# Side-chain changes in an antibody Fv modelled against 30S ribosomal protein S18

The site on 30S ribosomal protein S18 posed a mixed chemical problem. Hydrophobic side chains, spread over a helix and nearby loops, lay beside lysine, arginine and glutamate, so a binder had to cover a nonpolar surface while accommodating charges of both signs. All structures were computed, as was every verdict on whether a change strengthened, weakened or maintained binding; nothing was measured.

Target sequence, possibly a single domain of the protein: MIDNIISNSVLFNKTTNSLKNDKCPLEGVDINYKNPELLRKFISKGGRILPRRLTGVCAKNQRKLCEAVKIARILALLPFAQI

Starting Fv: VH: DVQLQESGPSLVKPSQTLSLTCSVTGDSVTKDAYSWIRKFPGNRLEYMGYVHFKGKTDYNPSLKSRISITRDTSKNQYYLDLNSVTTEDTATYYCANLLYYYWGQGTLVTVSA VL: DIVLTQSPATLSVTPGNSVSLSCRASQSIDKDLHWYQQKSHESPRLLIKYADRLESGIPSRFSGSGSGTDFTLSINSVETEDFGMYFCQQWNSPLLTFGGGTKLEIK

A model of the two together, with the target as the first chain:
């Protein structure tokens, strides 16, 4: 738990600033399946996409994130969620 | 705007290799994933496989012993090779990007003696 | 393999009436189902992605619904340009598959 939050420290700082300023942490970011390192920052250790309340991602960018993660899983760039 | 265009022979004899080219404009073949799909007489669509931005391929298991998808990044093209064709391989062949839903116009390939 | 079964195979409708097209998956695919239209001598055209998200540039008379195994494409007040083939497509697993299609024709 703490390691997952800490491992997202760059994103967490960006998320904290976005929550304070009502800005999405993925504002202006190219949300793309080709960058699994970025996508991993929004995924739990179990492989599930983190909810918006934890990340502060806006609804529009959350949809883009989910689509990019699904594509990356299909193309074997990210693992599927653990059951 | 991304455009995909198929090219190649319209007639291939049985047992030969069917070879098609997809020319991509408006995007780089190295920056996305590109697929081949075919439509049989009777309107059945079949996904054949892809090559993605790192050059990895994946193929429909029903074709994997006969299919090869390659690319030439300097020409911004990718290719289909289907070996040992039979008349059952007669279809309209499409190149496509199924992640962003771009399709070529298709090319009919007839396999007959 | 995930099999997509489309029904009916053919649907005859008078322009102005509304229709629903069915696609059923052999196993749960969550919302990873997309709808295409293909008119004669044309390439497939995306209508709906992820079950219910209307693609930009597609008329609002098209809508999609469903999750899991049962999916529906609805066309409210069918227009003459809507006649043609409709395919569902899934990519919930590495092997992408298409449904067998529904032909929408004028009654």
């Amino acid at each position: 738990m703490i390691d997952n939050i800490i491992s997202n420290s760059v994103l967490f700082n960006k998320t904290t600033n976005s929550l304070k300023n009502d800005k999405c942490p993925l504002e202006g970011v190219d949300i793309n399946y080709k960058n699994p390192e970025l996508l991993r920052k929004f995924i739990s250790k179990g492989g599930r996409i983190l909810p918006r309340r934890l990340t502060g991602v806006c609804a529009k960018n959350q949809r883009k994130l989910c689509e990019a993660v699904k594509i990356a899983r299909i193309l074997a760039l990210l693992p599927f969620a653990q059951i | 705007d991304v455009q995909l265009q198929e090219s190649g022979p319209s007639l291939v004899k049985p047992s030969q290799t069917l070879s098609l080219t997809c020319s991509v404009t408006g995007d780089s073949v190295t920056k996305d994933a590109y697929s081949w799909i075919r439509k049989f007489p009777g309107n059945r669509l079949e996904y054949m496989g892809y090559v993605h931005f790192k050059g990895k391929t994946d193929y429909n298991p029903s074709l994997k012993s006969r299919i090869s998808i390659t690319r030439d990044t300097s020409k911004n093209q990718y290719y289909l090779d289907l070996n040992s064709v039979t008349t059952e391989d007669t279809a309209t062949y499409y190149c496509a990007n199924l992640l962003y839903y771009y399709w070529g116009q298709g090319t009919l390939v007839t396999v007959s003696a | 393999d995930i099999v997509l079964t489309q029904s009916p195979a053919t649907l005859s409708v008078t322009p102005g009436n509304s229709v629903s097209l069915s696609c059923r998956a052999s196993q749960s695919i969550d919302k990873d189902l997309h709808w295409y239209q293909q008119k004669s001598h044309e390439s497939p055209r995306l209508l709906i992605k992820y079950a219910d998200r209307l693609e930009s540039g597609i008329p609002s008379r098209f809508s999609g619904s469903g999750s899991g195994t049962d999916f529906t494409l609805s066309i409210n007040s069918v227009e003459t340009e809507d006649f043609g083939m409709y395919f569902c497509q899934q990519w919930n697993s590495p092997l992408l598959t298409f449904g067998g299609g529904t032909k929408l024709e004028i009654k």

Numbering ran sequentially along each chain rather than by an antibody convention. Binder residues are marked VH or VL, and unmarked residues belong to the target. Each mutant was made from, and compared with, the parent sequence, meaning the best design at that point.

(1) The first mutant combined VH F53W with VL D32E/R53G. VH Phe53 had rested against Tyr33, Lys34 and Leu77, and VL Asp32 had formed a salt bridge with Lys70. VL Arg53 had paired with Glu67 while lying against the like-charged Arg63. The result was a large predicted loss, and the starting design remained the parent sequence. No reliable bound arrangement emerged, so the loss could not be traced to any one change.

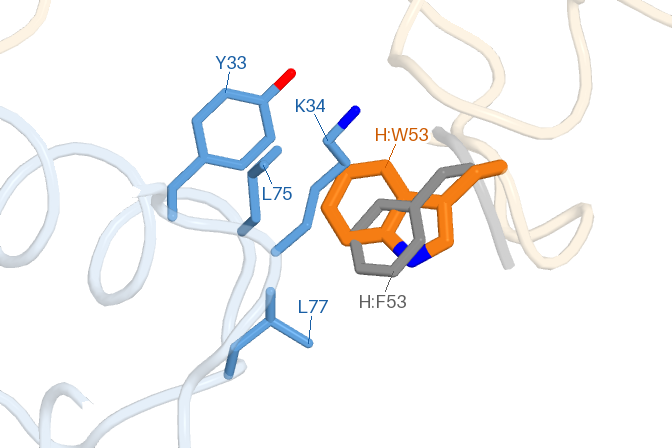
VH F53W is shown near Tyr33, Lys34, Leu75 and Leu77, with the old side chain gray, the new one orange and target residues blue. In every panel, a dashed line is a polar contact in that particular model; the text follows the consensus of the predictions, so the two can differ.

(2) VH Y100H replaced a tyrosine in CDR-H3 that only grazed Asn32 and Tyr33. The mutant scored above the parent sequence and took its place. The smaller, more polar histidine made no lasting contact with the target, so the contacts did not explain the gain.

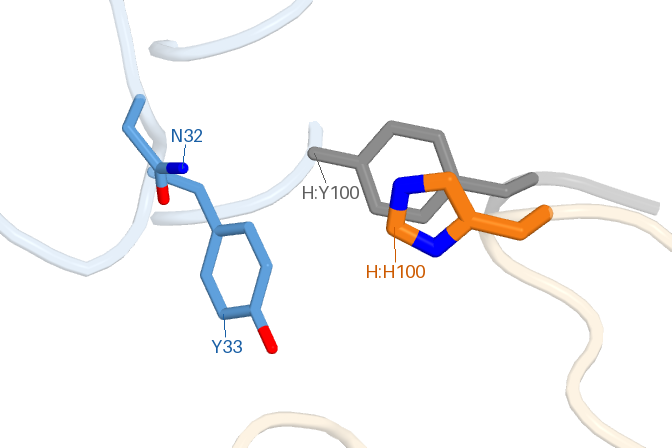
VH Y100H is shown with Asn32 and Tyr33.

(3) VH K56R/H100K was combined with VL N92V. VH Lys56 had brushed Leu75 and Ala76, VH His100 had no stable target contact, and VL Asn92 had lightly touched Ile74 and Phe80. Tighter binding was predicted, and all three changes were carried forward. VH Arg56 now lay against Ala76, VH Lys100 stayed clear of the target, and VL Val92 remained marginal. Elsewhere, VH His52 settled against Leu75, while VL Asp32 lost its packing with Lys70. Better coverage around Leu75 and Ala76 may have helped, although no change was isolated.

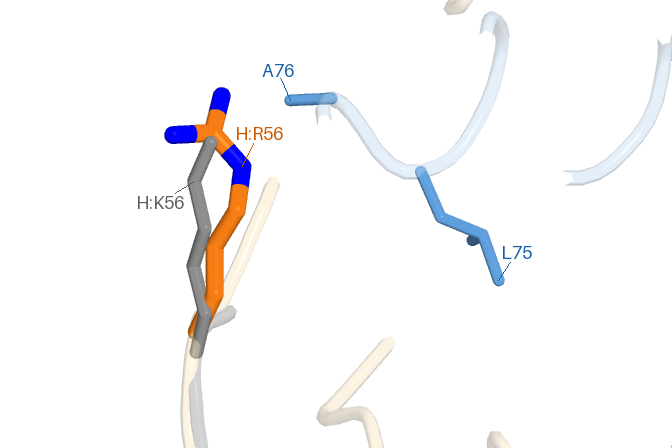
VH K56R is shown with Leu75 and Ala76.

(4) VH T30A removed a CDR-H1 hydroxyl at a position with no persistent target contact. Predicted binding was essentially unchanged, and the parent sequence was kept. The alanine also stayed off the target, suggesting that this side chain contributed little to the interface.

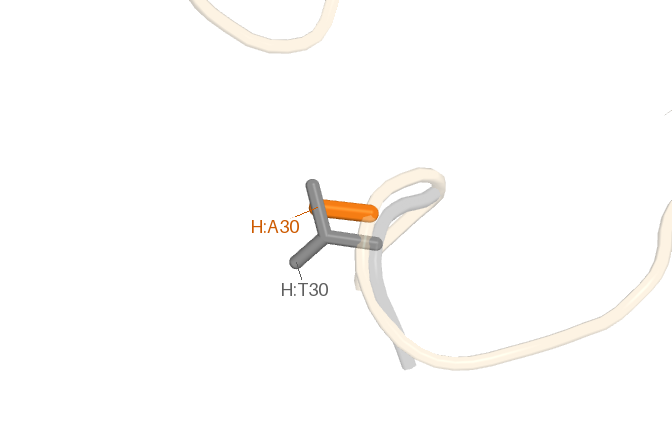
VH T30A is shown, with no target residue near enough to be drawn.

(5) VH T30A was next paired with VL L95P, in CDR-L3. Neither old residue had engaged the target consistently. The pair gave a predicted gain and entered the parent sequence. The new residues stayed off the target too, but VH Tyr50 gained a hydrogen bond to the Ile74 backbone, VL Ser93 met Phe80, and VL Asp32 again lay against Lys70. VL Trp91 lost its packing with Leu75. Since VH T30A alone had been neutral, the proline was the likelier cause, perhaps by restricting the loop backbone to a favorable shape.

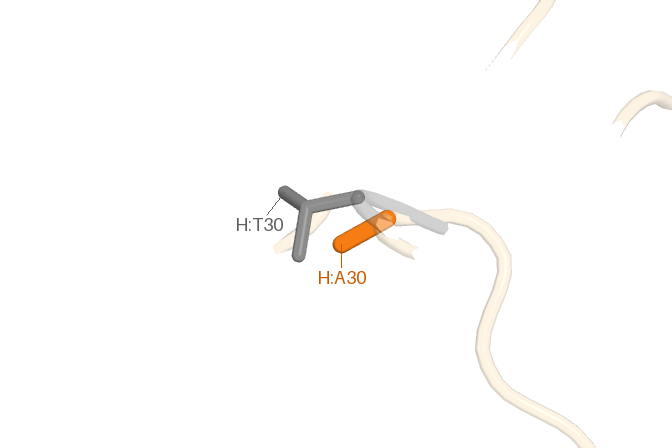
VH T30A is shown, without target residues because none lies close enough.

(6) VH K31Q was combined with VL Y50L. The backbone of VH Lys31 had hydrogen-bonded to Lys34, and VL Tyr50 had covered Glu67 and Lys70. This mutant scored below the parent sequence and was set aside. VH Gln31 kept the backbone bond and added another hydrogen bond to Lys34, whereas VL Leu50 packed only against Glu67. Losing the ring that lay along Lys70 may have outweighed the added bond, but the changes were not separated.

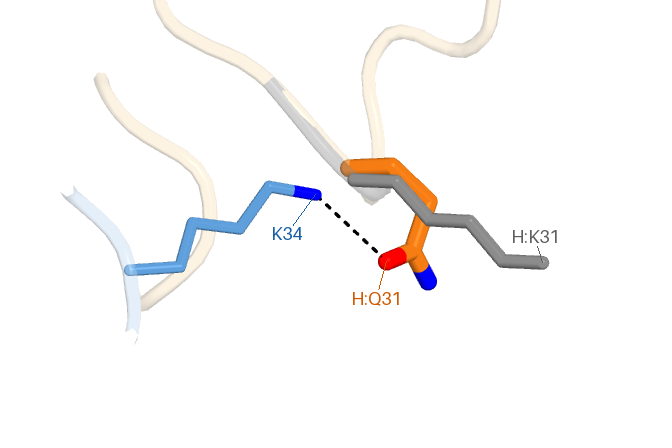
VH K31Q is shown with Lys34.

(7) VL L96F enlarged a CDR-L3 residue that had only skimmed Ile74. Binding was predicted to be weaker, and the leucine was retained. The new ring did press against Ile74, and VH His52 gained a hydrogen bond to the Leu75 backbone, so the contacts did not account for the loss. The ring may have crowded its neighbors where VH and VL meet.

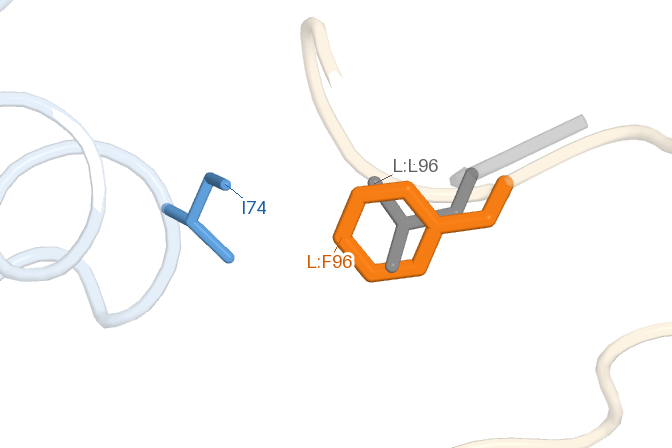
VL L96F is shown with Ile74.

(8) VL W91V shrank a tryptophan that had leaned on Ile74. The mutant scored about level with the parent sequence and was not adopted. The valine scarcely reached Ile74, but VH Tyr50 and VL Leu96 now packed against it, and VH His52 hydrogen-bonded to the Leu75 backbone. The neighbors apparently compensated, implying that Ile74 could be covered in more than one way.

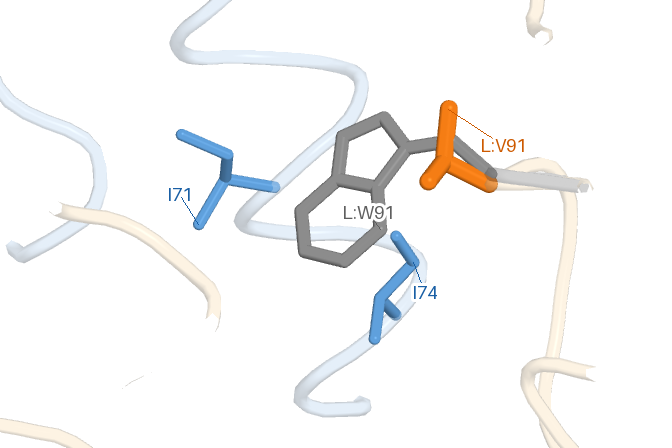
VL W91V is shown with Ile71 and Ile74.

(9) VH F53V/R56F altered two CDR-H2 residues, the phenylalanine that contacted Tyr33, Lys34 and Leu77 and the arginine beside Ala76. A large predicted loss followed, leaving the parent sequence in place. The complex could not be modelled with confidence. Valine may have been too short to span the phenylalanine's partners, though the new ring at VH 56 could also have been responsible.

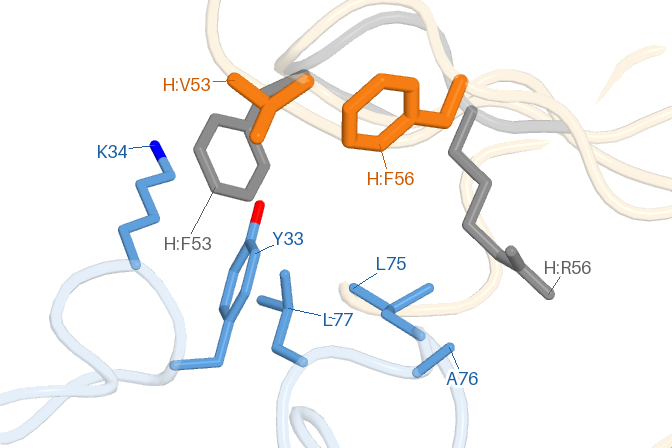
VH F53V/R56F is shown with Tyr33, Lys34, Leu75, Ala76 and Leu77.

(10) VH D32N with VL Y50F removed a charge and a hydroxyl, respectively. VH Asp32 had hydrogen-bonded to Tyr33, and VL Tyr50 had lain across Glu67 and Lys70. The mutant was predicted to bind much more weakly and was dropped. VH Asn32 made only glancing contact with Tyr33, and VL Phe50 kept Glu67 but lost Lys70, as leucine had. VH Tyr50 gained packing with Ile74, and VL Trp91 with Ile71. Either change could have been costly, since a carboxylate accepts a tyrosine hydrogen bond better than an amide, and the missing hydroxyl may have helped hold the VL ring along Lys70.

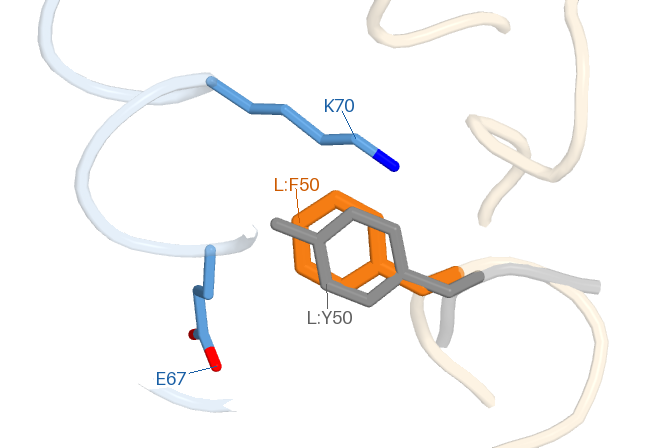
VL Y50F is shown with Glu67 and Lys70.

(11) VH Y50M was joined with VL D32Q/V92F. VH Tyr50 had rested on Leu75 and hydrogen-bonded to the backbone of Ile74 and Leu75. VL Asp32 had paired with Lys70, and VL Val92 had grazed Ile74 and Phe80. The combination scored far below the parent sequence, which was kept. VH Met50 preserved the packing but not the hydrogen bonds, VL Gln32 met Lys70 with a neutral hydrogen bond in place of the salt bridge, and VL Phe92 remained peripheral. Packing of VH Arg56 with Ala76 and of VL Ser93 with Phe80 also disappeared. The lost polar interactions were plausible causes, though their shares were unknown.

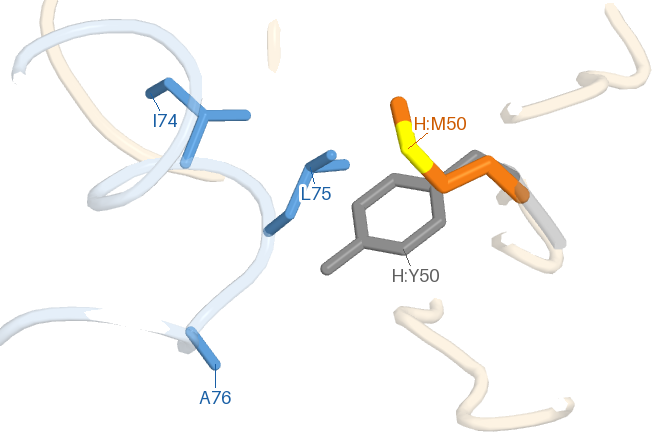
VH Y50M is shown with Ile74, Leu75 and Ala76.

(12) VH H52N/F53I replaced the histidine lying against Leu75 and the phenylalanine touching Tyr33, Lys34 and Leu77. The predicted loss was large, and neither change was kept. VH Asn52 traded packing for a hydrogen bond to the Leu75 backbone, while VH Ile53 retained the phenylalanine's partners. VH Ala33 gained a backbone hydrogen bond to Tyr33 and VH Lys54 reached Leu77, but VH Arg56 left Ala76 and VH Lys100 came near the like-charged Lys34. A poorer fit without the flat rings, or charge repulsion, may have contributed.

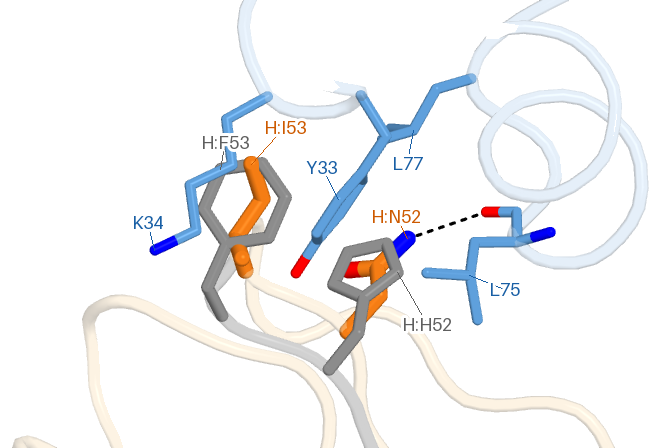
VH H52N/F53I is shown with Tyr33, Lys34, Leu75 and Leu77.

(13) VH H52V accompanied VL D32E/V92H. VH His52 had contacted Leu75, VL Asp32 had bridged to Lys70, and VL Val92 had brushed Ile74 and Phe80. Much weaker binding was predicted, so the parent sequence stood. Each new residue kept its predecessor's contacts, including the salt bridge. New hydrogen bonds linked VH Ala33 to Tyr33 and VH Arg56 to Ala76, and VL Trp91 reached Ile71. However, VL Ser93 and VL Pro94 lost their packing with Phe80 and Ile74, respectively. The longer glutamate or the histidine may have displaced CDR-L3, but the contacts gave no clear explanation.

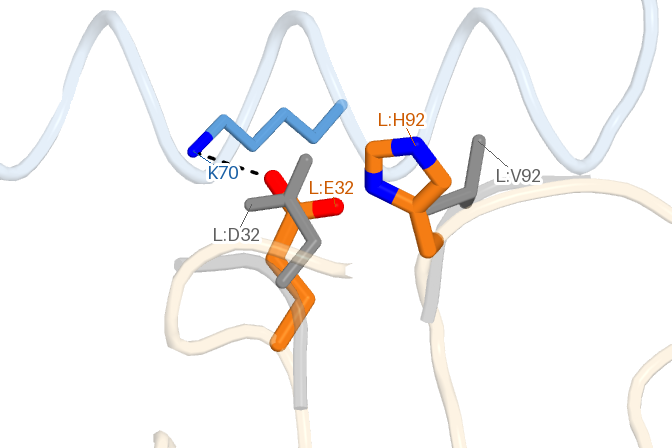
VL D32E/V92H is shown with Lys70.

(14) VH F53Y added a hydroxyl to the ring that sat against Tyr33, Lys34 and Leu77. There was no appreciable predicted gain or loss, and phenylalanine stayed. Tyrosine made the same contacts, suggesting that the shared ring did the work and the hydroxyl was merely tolerated.

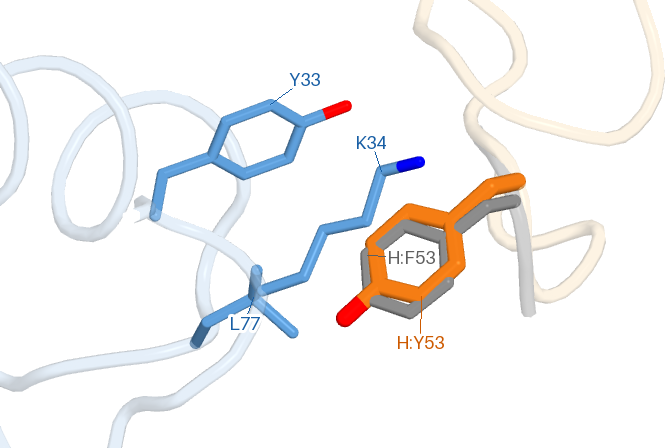
VH F53Y is shown with Tyr33, Lys34 and Leu77.

(15) VL D32L replaced the aspartate paired with Lys70 by a nonpolar residue of similar shape. The mutant scored far below the parent sequence and was discarded. Leucine still lay along Lys70 but could not form the salt bridge, and VL Trp91 lost its packing with Ile74. This single change suggested that the carboxylate mattered, although the glutamate mutants showed that keeping the charge did not guarantee a good prediction.

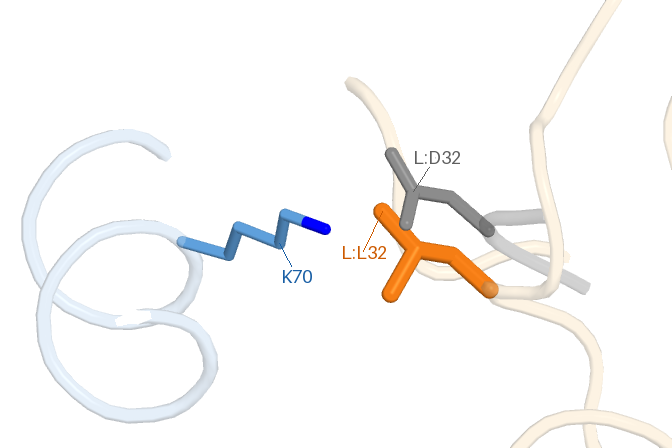
VL D32L is shown with Lys70.

The best design overall was mutant 5, which differed from the start by VH T30A/K56R/Y100K and VL N92V/L95P. It was predicted to bind much more tightly than the starting Fv, with moderate confidence in the modelled interface.

Final Fv: VH: DVQLQESGPSLVKPSQTLSLTCSVTGDSVAKDAYSWIRKFPGNRLEYMGYVHFKGRTDYNPSLKSRISITRDTSKNQYYLDLNSVTTEDTATYYCANLLKYYWGQGTLVTVSA VL: DIVLTQSPATLSVTPGNSVSLSCRASQSIDKDLHWYQQKSHESPRLLIKYADRLESGIPSRFSGSGSGTDFTLSINSVETEDFGMYFCQQWVSPPLTFGGGTKLEIK

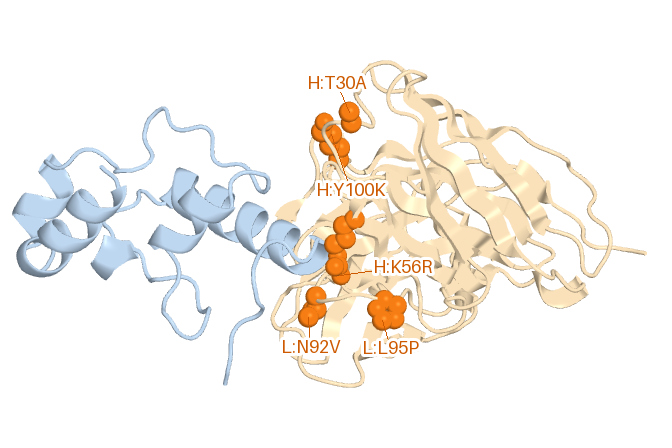
The whole final complex is shown with the target pale blue, the binder pale orange and side chains that differ from the start as orange spheres.

Taken together, the predictions favored nonpolar coverage of the target supported by specific polar partners. The clearest preference was for aspartate at VL 32, opposite Lys70. At VH 53, phenylalanine and tyrosine served equally against Tyr33, Lys34 and Leu77. The final interface also used VH Asp32 to hydrogen-bond with Tyr33, VH Tyr50 and VH His52 around Leu75, VH Arg56 beside Ala76, and VL Tyr50 and VL Arg53 at Glu67, although these were altered only in combinations. VH Leu99, never varied, covered Tyr33 and Ile71. At Ile74, either tryptophan or valine was accepted at VL 91. Gains also came without new direct contact, from replacing VH Tyr100 and probably from proline at VL 95.

The predictions argued against a nonpolar residue at VL 32 and a bulky ring at VL 96. Less directly, they disfavored small branched residues at VH 53, replacing VH His52, and removing the polar groups of VH Asp32 or either Tyr50. Added contacts alone were an unreliable guide to a predicted gain.